The surface this binder covered on ketosteroid isomerase, a bacterial enzyme, was made of helices, their neighbouring loops and a short stretch of strand. It offered hydrophobic side chains, exposed backbone and a scattering of charges.

The target sequence was: MRPMDQQTGIAENKQVVLDFYAAGERGDMDSCLALLADDVTWTNIGTTRFSGTYAGKQAVVEQLLGPLFGLLKEGIASTLESLVAEGDMVVALTRGRAETLDGRPYNNSYCQVMRIRNGQIAAVREYFDTALTNDVFGPG

The binder, a nanobody, started as: EVQLVESGGGLVQAGGSLRLFCAASGFGISGSLMAWLRQAPGKRREWVALILNEEMIYYADSVKDRFTISRDNAKNTVSLQMNSLKPEDTAIYFCARLPLFGRALWGQGTQVTVSS

Co-folded model of the target and the binder:
């Protein structure tokens, strides 16, 4: 591996994450899930009702997304604020804006640490304000 | 203008069947995570069924083996076949396009009432 290949590799890893957010923004779930490895793990930190590790694309869709949309008015509008990368890791800082069905705001901040493998996201560890989550939705 | 319009709701006896339809316009449903959710009076909205493709179809435990979600990409429709209906299935049923993040697209809903 040469220095140019390493720098190109970081740029390519960032692009995987940018493509992931762009696909999500346009509602293209096929492209979003194609950018996840089949054995992806998605970990939400803490002890909230959404916390834990979701293993595989099926778990992310069925166990996280389905229940979440039952509690929110229209979902979470996400803004990507910055992206930092080193090696095979990409860190995304995002802000969410959401509203519960009864009108309570849920505006969390997220740090998503993603490991990239073979042009796909193999792991996501998501850090966020768990105190806000428990306040809005109750503890897990 | 993107839009989802549900139809097929109505009054049915317990043990009966209904088929709901959701027509999409302004976007193609191919590649989208499509869903049925429902909201009973005084209850939180709950997901019922999700479909991305033939290999990624999911059902809430309360409806497994009774409801079947399907889609027709050529007609740009999603449907929900509901069998063995129970009074507890009484709700407004919504069709939705669910993103991984961002805003979902919702239909206006169709009422299903199951009498005992």
């Amino acid at each position: 591996m040469r220095p140019m290949d390493q720098q190109t590799g970081i740029a390519e890893n960032k692009q995987v994450v940018l493509d992931f957010y762009a696909a999500g923004e346009r509602g293209d779930m096929d492209s979003c899930l194609a950018l996840l490895a089949d054995d992806v793990t998605w970990t939400n930190i803490g002890t909230t009702r959404f916390s834990g590790t979701y293993a595989g694309k099926q778990a992310v869709v069925e166990q996280l997304l389905g229940p979440l949309f039952g509690l929110l008015k229209e979902g979470i509008a996400s803004t990507l604020e910055s992206l930092v990368a080193e090696g095979d890791m990409v860190v995304a800082l995002t802000r969410g804006r959401a509203e519960t069905l009864d009108g309570r705001p849920y505006n969390n901040s997220y740090c998503q640490v993603m490991r990239i493998r073979n042009g796909q996201i193999a792991a996501v560890r998501e850090y966020f304000d768990t105190a806000l989550t428990n306040d809005v939705f109750g503890p897990g | 203008e993107v839009q989802l319009v549900e139809s097929g709701g109505g009054l049915v006896q317990a043990g009966g069947s209904l088929r709901l339809f959701c027509a999409a316009s302004g976007f193609g449903i191919s590649g989208s995570l499509m869903a049925w959710l429902r909201q009973a009076p005084g209850k939180r909205r709950e997901w019922v069924a999700l479909i991305l493709n033939e290999e990624m179809i999911y059902y809430a435990d309360s409806v497994k083996d009774r409801f079947t979600i399907s889609r027709d990409n050529a007609k740009n429709t999603v449907s929900l076949q509901m069998n063995s209906l129970k009074p507890e299935d009484t709700a407004i049923y919504f069709c939705a396009r669910l993103p991984l993040f961002g805003r979902a697209l919702w239909g206006q809903g169709t009422q299903v009432t199951v009498s005992s």

All structures and binding effects here were predicted by computer, and none was measured. Numbering runs sequentially along each chain rather than by an antibody scheme. A script chose the mutations, which were always in the binder, and each variant was made from and compared with the best design so far, the parent.

## Variant 1: CDR1

The G31P+S32G variant was predicted to leave the binder far less able to bind. In the parent, G31 made backbone hydrogen bonds with target M29 and D30, while S32 grazed target G27 and M29. The variant could not be placed reliably. Proline lacks an amide hydrogen and glycine loosens a loop, so either could have disturbed that pairing.

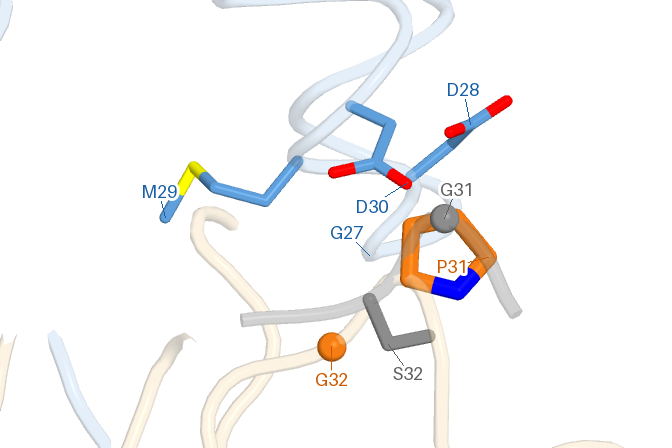
G31P+S32G beside target G27, D28, M29 and D30, with old side chains gray, new ones orange and target residues blue, as in all close-ups. These views use one predicted model apiece and draw its polar contacts as dashes; the description keeps to bonds found in a majority of the models.

## Variant 2: all three CDRs

Predicted affinity after L33R+M56D+G102S was greatly reduced. Binder L33 had rested on target M29 and V61, M56 on the target's own L33 and K57, and G102 had bonded to target I76 through the backbone. No trustworthy pose emerged, perhaps because two hydrophobic contacts had been handed to charged side chains.

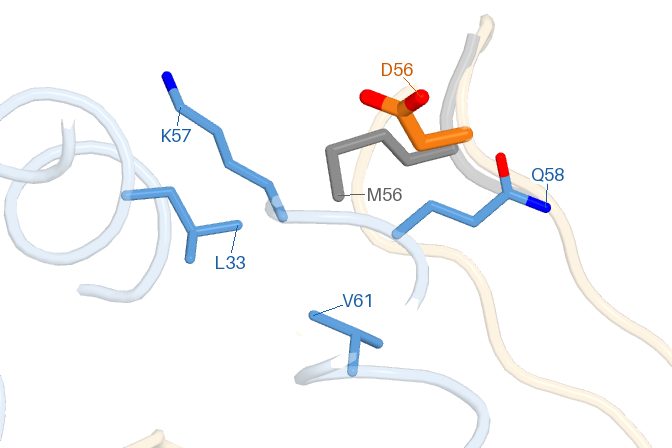
M56D laid onto the parent's pose, near target L33, K57, Q58 and V61.

## Variant 3: CDR2 and CDR3

Once Y58D+L98Y+A104Y was made, the modelled grip was much looser than the parent's. Binder Y58 had covered target Q58, V61 and E62, and both L98 and A104 had touched target F69. The new arrangement was uncertain. Aspartate may have been repelled by E62, or the tyrosines may have crowded F69.

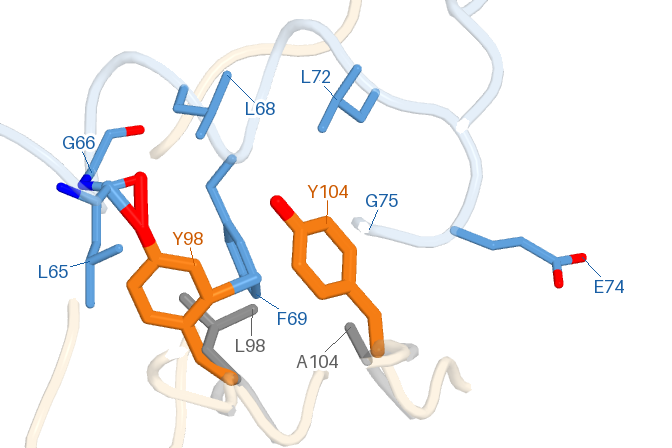
A104Y+L98Y near target L65, F69, E74 and G75.

## Variant 4: positions 58, 98 and 99

Y58L+L98F+P99E probably bound less strongly, according to the model. Binder L58 kept target Q58 and E62 but lost V61. F98 stayed on target F69, whereas E99 left it for target G27, and framework R45 lost its bonds to the target backbone. Thinner hydrophobic coverage was a plausible cause.

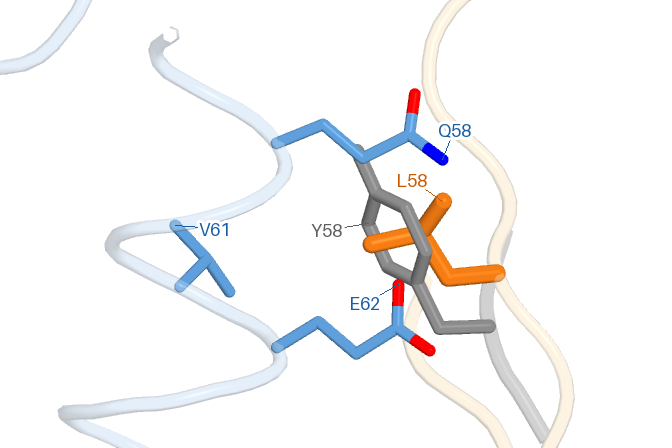
Y58L beside target Q58, V61 and E62.

## Variant 5: positions 58 and 104

With Y58L+A104H, computed binding dropped. The parent's A104 had lain against target F69 while hydrogen-bonding to the backbone of target E74. Without a dependable pose, I could not separate crowding by the histidine from loss of the tyrosine ring.

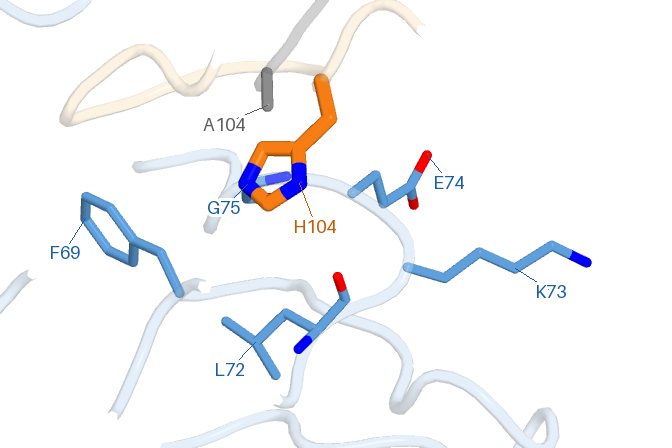
A104H near target F69, L72, K73, E74 and G75.

## Variant 6: positions 33 and 103

L33N+R103K was expected to leave the binder much less able to hold its target, and its pose was unresolved. Lysine could in principle have preserved the salt bridge from R103 to target E74. That made asparagine the likelier culprit, since it brought a polar amide to the greasy target pair M29 and V61.

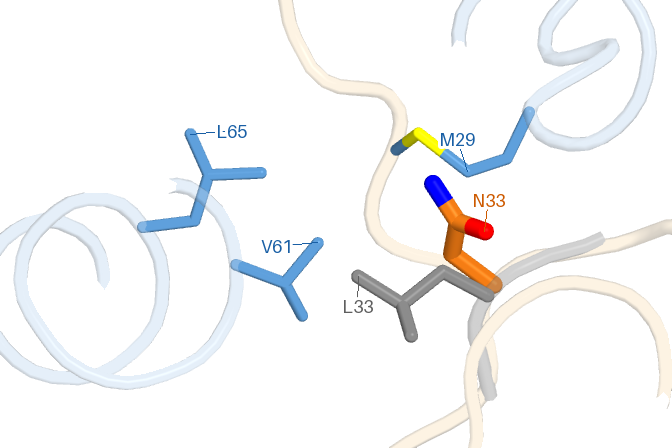
L33N superposed on the parent's pose, with target M29, V61 and L65.

## Variant 7: positions 55 and 103

Affinity after E55R+R103P was reduced in the prediction. Binder E55 had made no steady contact, and R55 only brushed target Q58. P103 gave up the salt bridge to target E74, while framework R44 and R45 lost contacts too. Proline may have strained CDR3 as well as removing a charge.

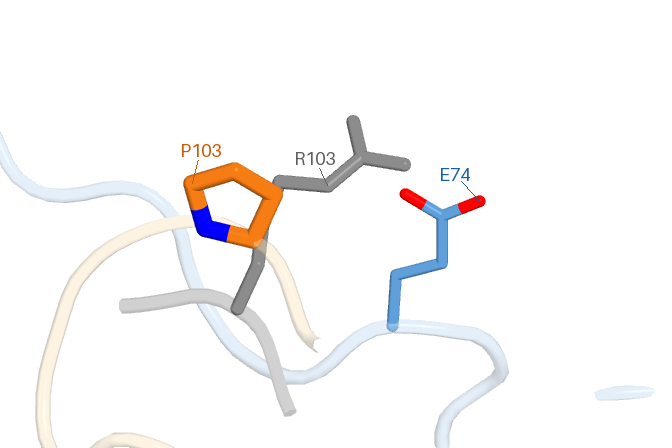
R103P beside target E74.

## Variant 8: positions 58 and 102

Once Y58V+G102M was in place, the computed hold was looser. Like leucine, valine at binder position 58 missed target V61. M102 kept the backbone bond to target I76 and reached target E25 and R26, but P99 and A104 both came off target F69. The added contacts apparently did not repay those losses.

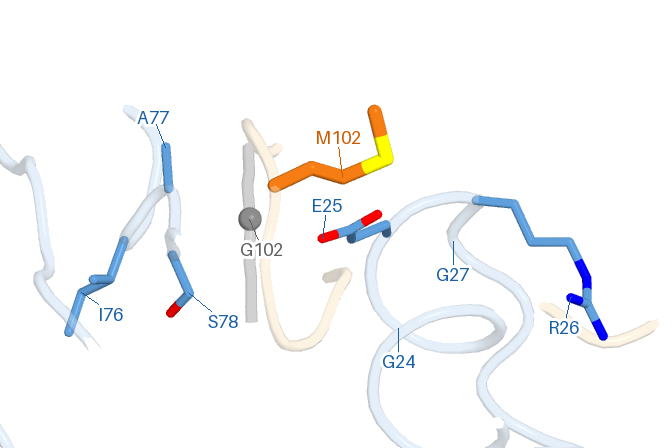
G102M among target E25, R26, I76 and their neighbours.

## Variant 9: two glycines

G31Y+G102F was predicted to bind far less strongly. Both glycines had approached the target backbone, G31 at M29 and D30, and G102 at I76. Large rings may have obstructed those approaches, but the model gave no reliable structure in which to check.

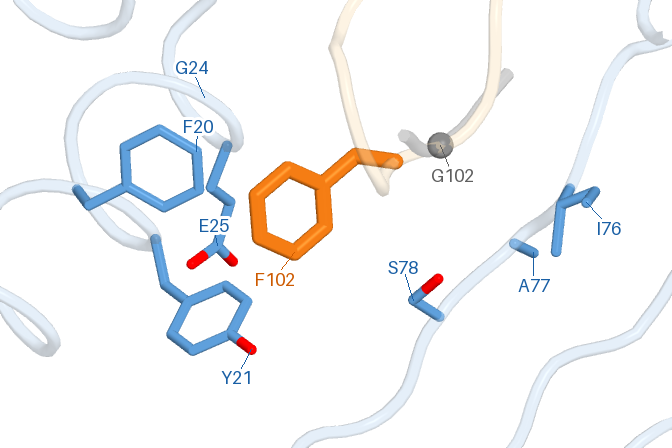
G102F near target Y21, G24, E25 and I76.

## Variant 10: CDR1 and CDR2

With L33M+L52V+Y58W, modelled binding rose sharply, and this variant became the parent. Binder W58 lay across target E62, G66 and P67, where tyrosine had covered Q58, V61 and E62. V52 held target M29 and added V61, while M33 moved from those two to target F69.

The changes reached CDR3, where R97 gained a hydrogen bond to the backbone of target R26, and L100 to that of target G24. A broad indole would suit the flat patch of helix that glycine exposes, but the whole interface had adjusted, and no single mutation could take the credit.

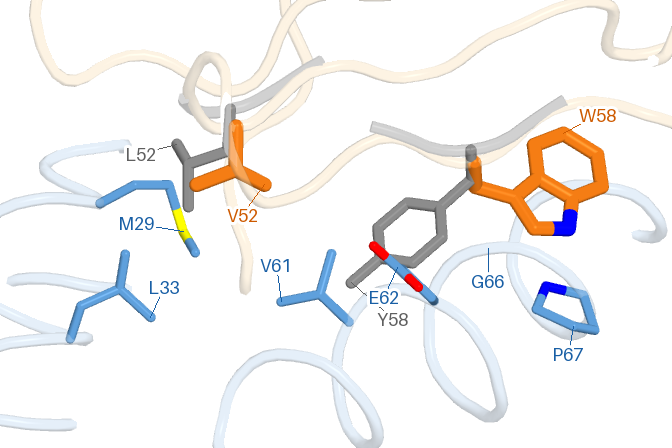
Y58W+L52V with the old binder laid onto the new pose, near target M29, V61, E62, G66 and P67.

## Variant 11: positions 28 and 98

G28R+L98V was predicted to make the binder better able to bind, and both mutations were carried forward. Binder position 28 had no steady contact before or after. V98 touched target F69 as leucine had, and M33 gained target L65. The smaller valine may have let its neighbours settle, though the contacts explained little.

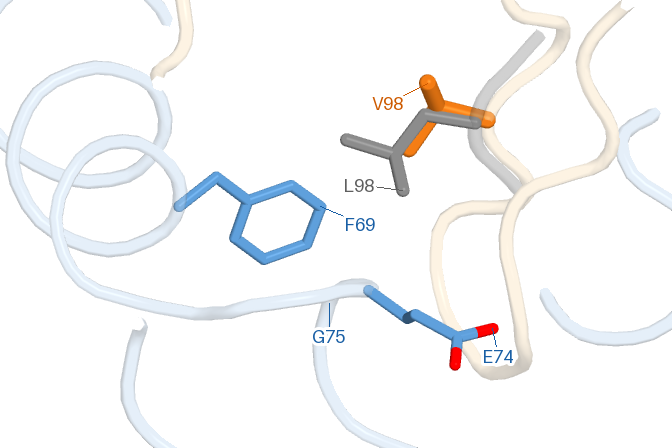
L98V near target F69, E74 and G75.

## Variant 12: positions 102 and 104

Computed affinity after G102V+A104Y was reduced. V102 touched target E25, and Y104 lay against target E74 and G75, but the backbone bonds these positions had made to target I76 and E74 were both gone. Bulk seemed to have pushed the two chains out of register.

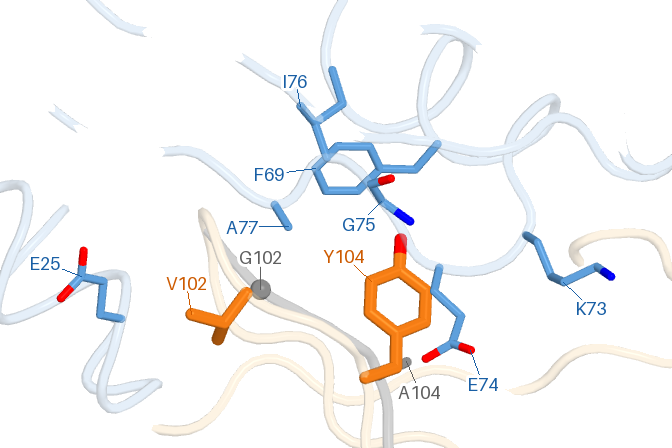
G102V+A104Y beside target E25 and the stretch from K73 to A77.

## Variant 13: two arginines

Once R97L+R103V was made, the predicted grip was about as tight as before, and the parent stayed. L97 lost the bond to the backbone of target R26. R103 had by now only grazed target E74, and V103 rested against it. Binder G31 regained its bond to target D30, so small gains may have balanced the losses.

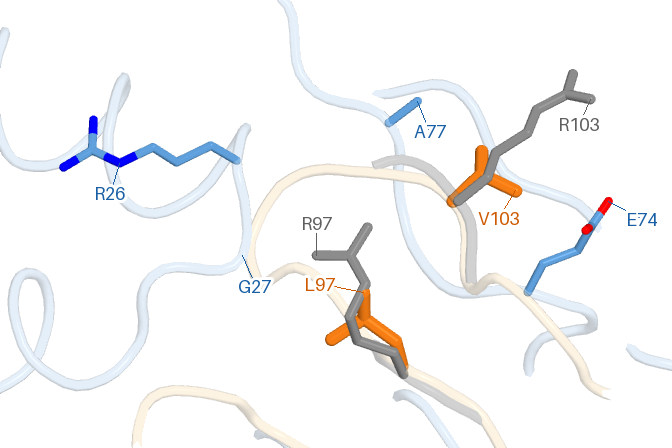
R103V+R97L near target R26, G27, E74 and A77.

## Variant 14: positions 32 and 58

S32F+W58L probably bound much less strongly, by the model's account. F32 pressed on target G27, which serine had only skimmed. Binder L58 touched target E62 instead of G66 and P67, and framework W47 lost its bond to the backbone of target F69. This fitted a need for a large ring at binder position 58, although F32 may have shared the blame.

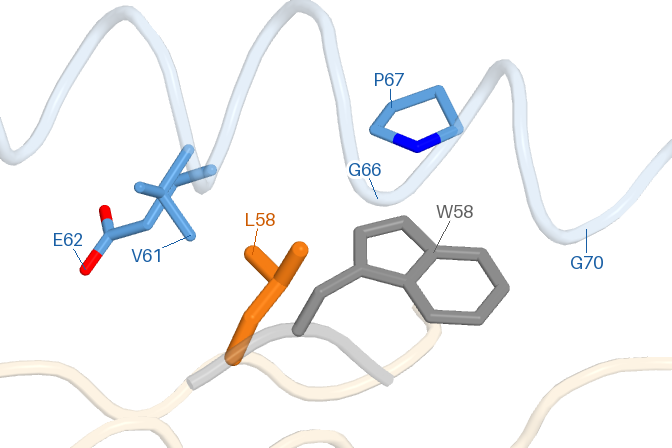
W58L beside target V61, E62, G66, P67 and G70.

## Variant 15: positions 102 and 103

With G102A+R103K, predicted binding rose, giving a new parent. A102 retained the backbone bond to target I76. K103 lay along target E74 and formed a salt bridge where arginine had hardly made contact, and F101 gained a backbone bond to target S78.

A methyl group may have steadied the loop without crowding it. Lysine's showing here also suggested that L33N had been the trouble in variant 6, although the parents differed.

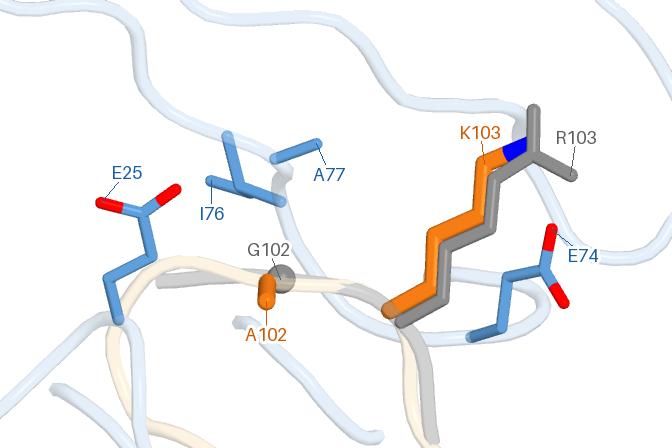
G102A+R103K near target E25, E74, I76 and A77.

## Variant 16: positions 55 and 104

E55W+A104L was expected to leave the binder less able to bind. W55 kept a backbone hydrogen bond to target Q58. L104 still touched target E74 but lost the backbone bond to it, and the A102 bond and K103 salt bridge went too. Again, a larger residue at 104 appeared to unseat this stretch.

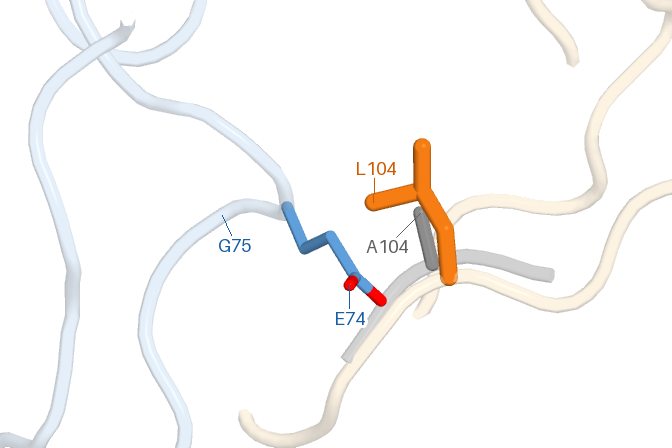
A104L beside target E74 and G75.

## Variant 17: positions 31 and 97

Predicted affinity after G31I+R97L was essentially unchanged, so the parent was retained. I31 kept the backbone bond to target M29 and added both a bond and packing with target D30. L97 again lost target R26. Position 31 could evidently accept a side chain in this setting, and its gains may have offset that loss.

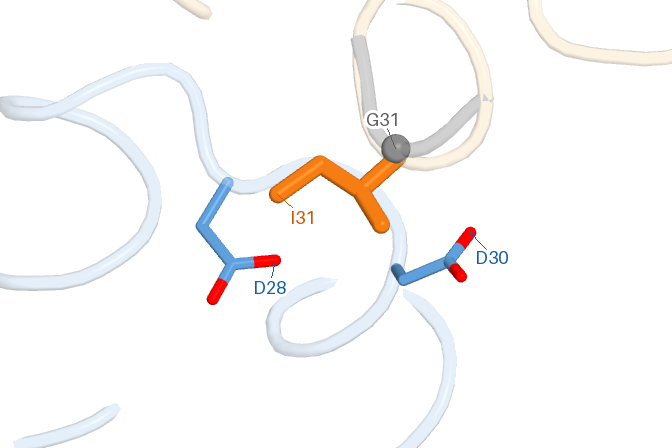
G31I near target D28 and D30.

## Variant 18: positions 57 and 100

Once I57L+L100V was made, the modelled grip was far looser. Binder L57 preserved the backbone hydrogen bond to target E62. V100 kept its backbone bond to target G24, but traded packing on target F20, G24 and L65 for M29 alone. Valine was probably too short to fill that hydrophobic pocket, though it was never tested by itself.

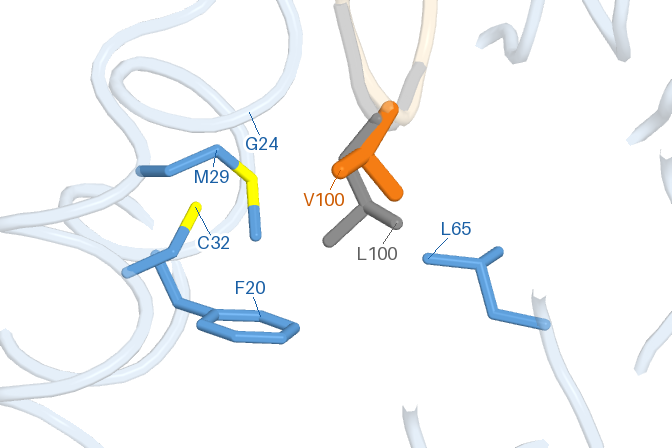
L100V among target F20, G24, M29, C32 and L65.

## What this target asked of a binder

The best design overall was variant 15, carrying G28R+L33M+L52V+Y58W+L98V+G102A+R103K. It was predicted to bind far better than the starting nanobody, with a confidently modelled interface.

Its sequence was: EVQLVESGGGLVQAGGSLRLFCAASGFRISGSMMAWLRQAPGKRREWVALIVNEEMIWYADSVKDRFTISRDNAKNTVSLQMNSLKPEDTAIYFCARVPLFAKALWGQGTQVTVSS

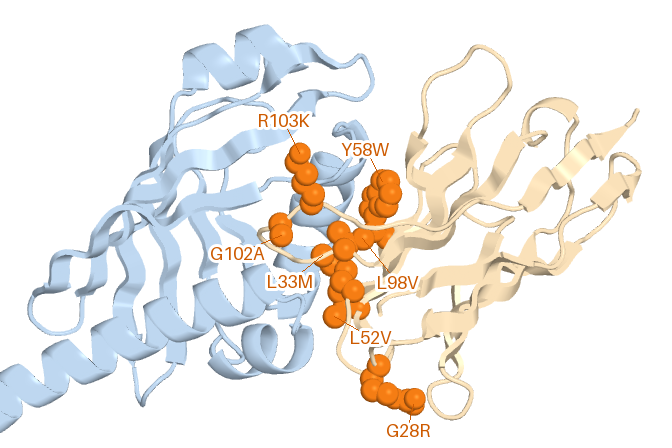
The final complex, with the target pale blue, the binder pale orange and the side chains that differ from the start as orange spheres.

The predictions favored a hydrophobic CDR3 tip, with L100 reaching target F20 and L65, and F101 against target F20 and Y21. Around it, the binder's backbone paired with target G24, S78, I76 and E74. That pairing went best with alanine at binder positions 102 and 104, flanking a lysine that met target E74.

Along the helices, they favored tryptophan at binder position 58 over target G66 and P67. Nonpolar residues at binder positions 33, 52 and 56 covered target M29, V61 and L33 between them, while V98 and framework W47 met target F69. Binder R97 appeared dispensable.

The changes to avoid, on these predictions, were polar residues at binder position 33, non-aromatic ones at 58, a shorter side chain at 100, and bulk at 98, 102 or 104. Because every variant combined mutations, each of these preferences remained an inference.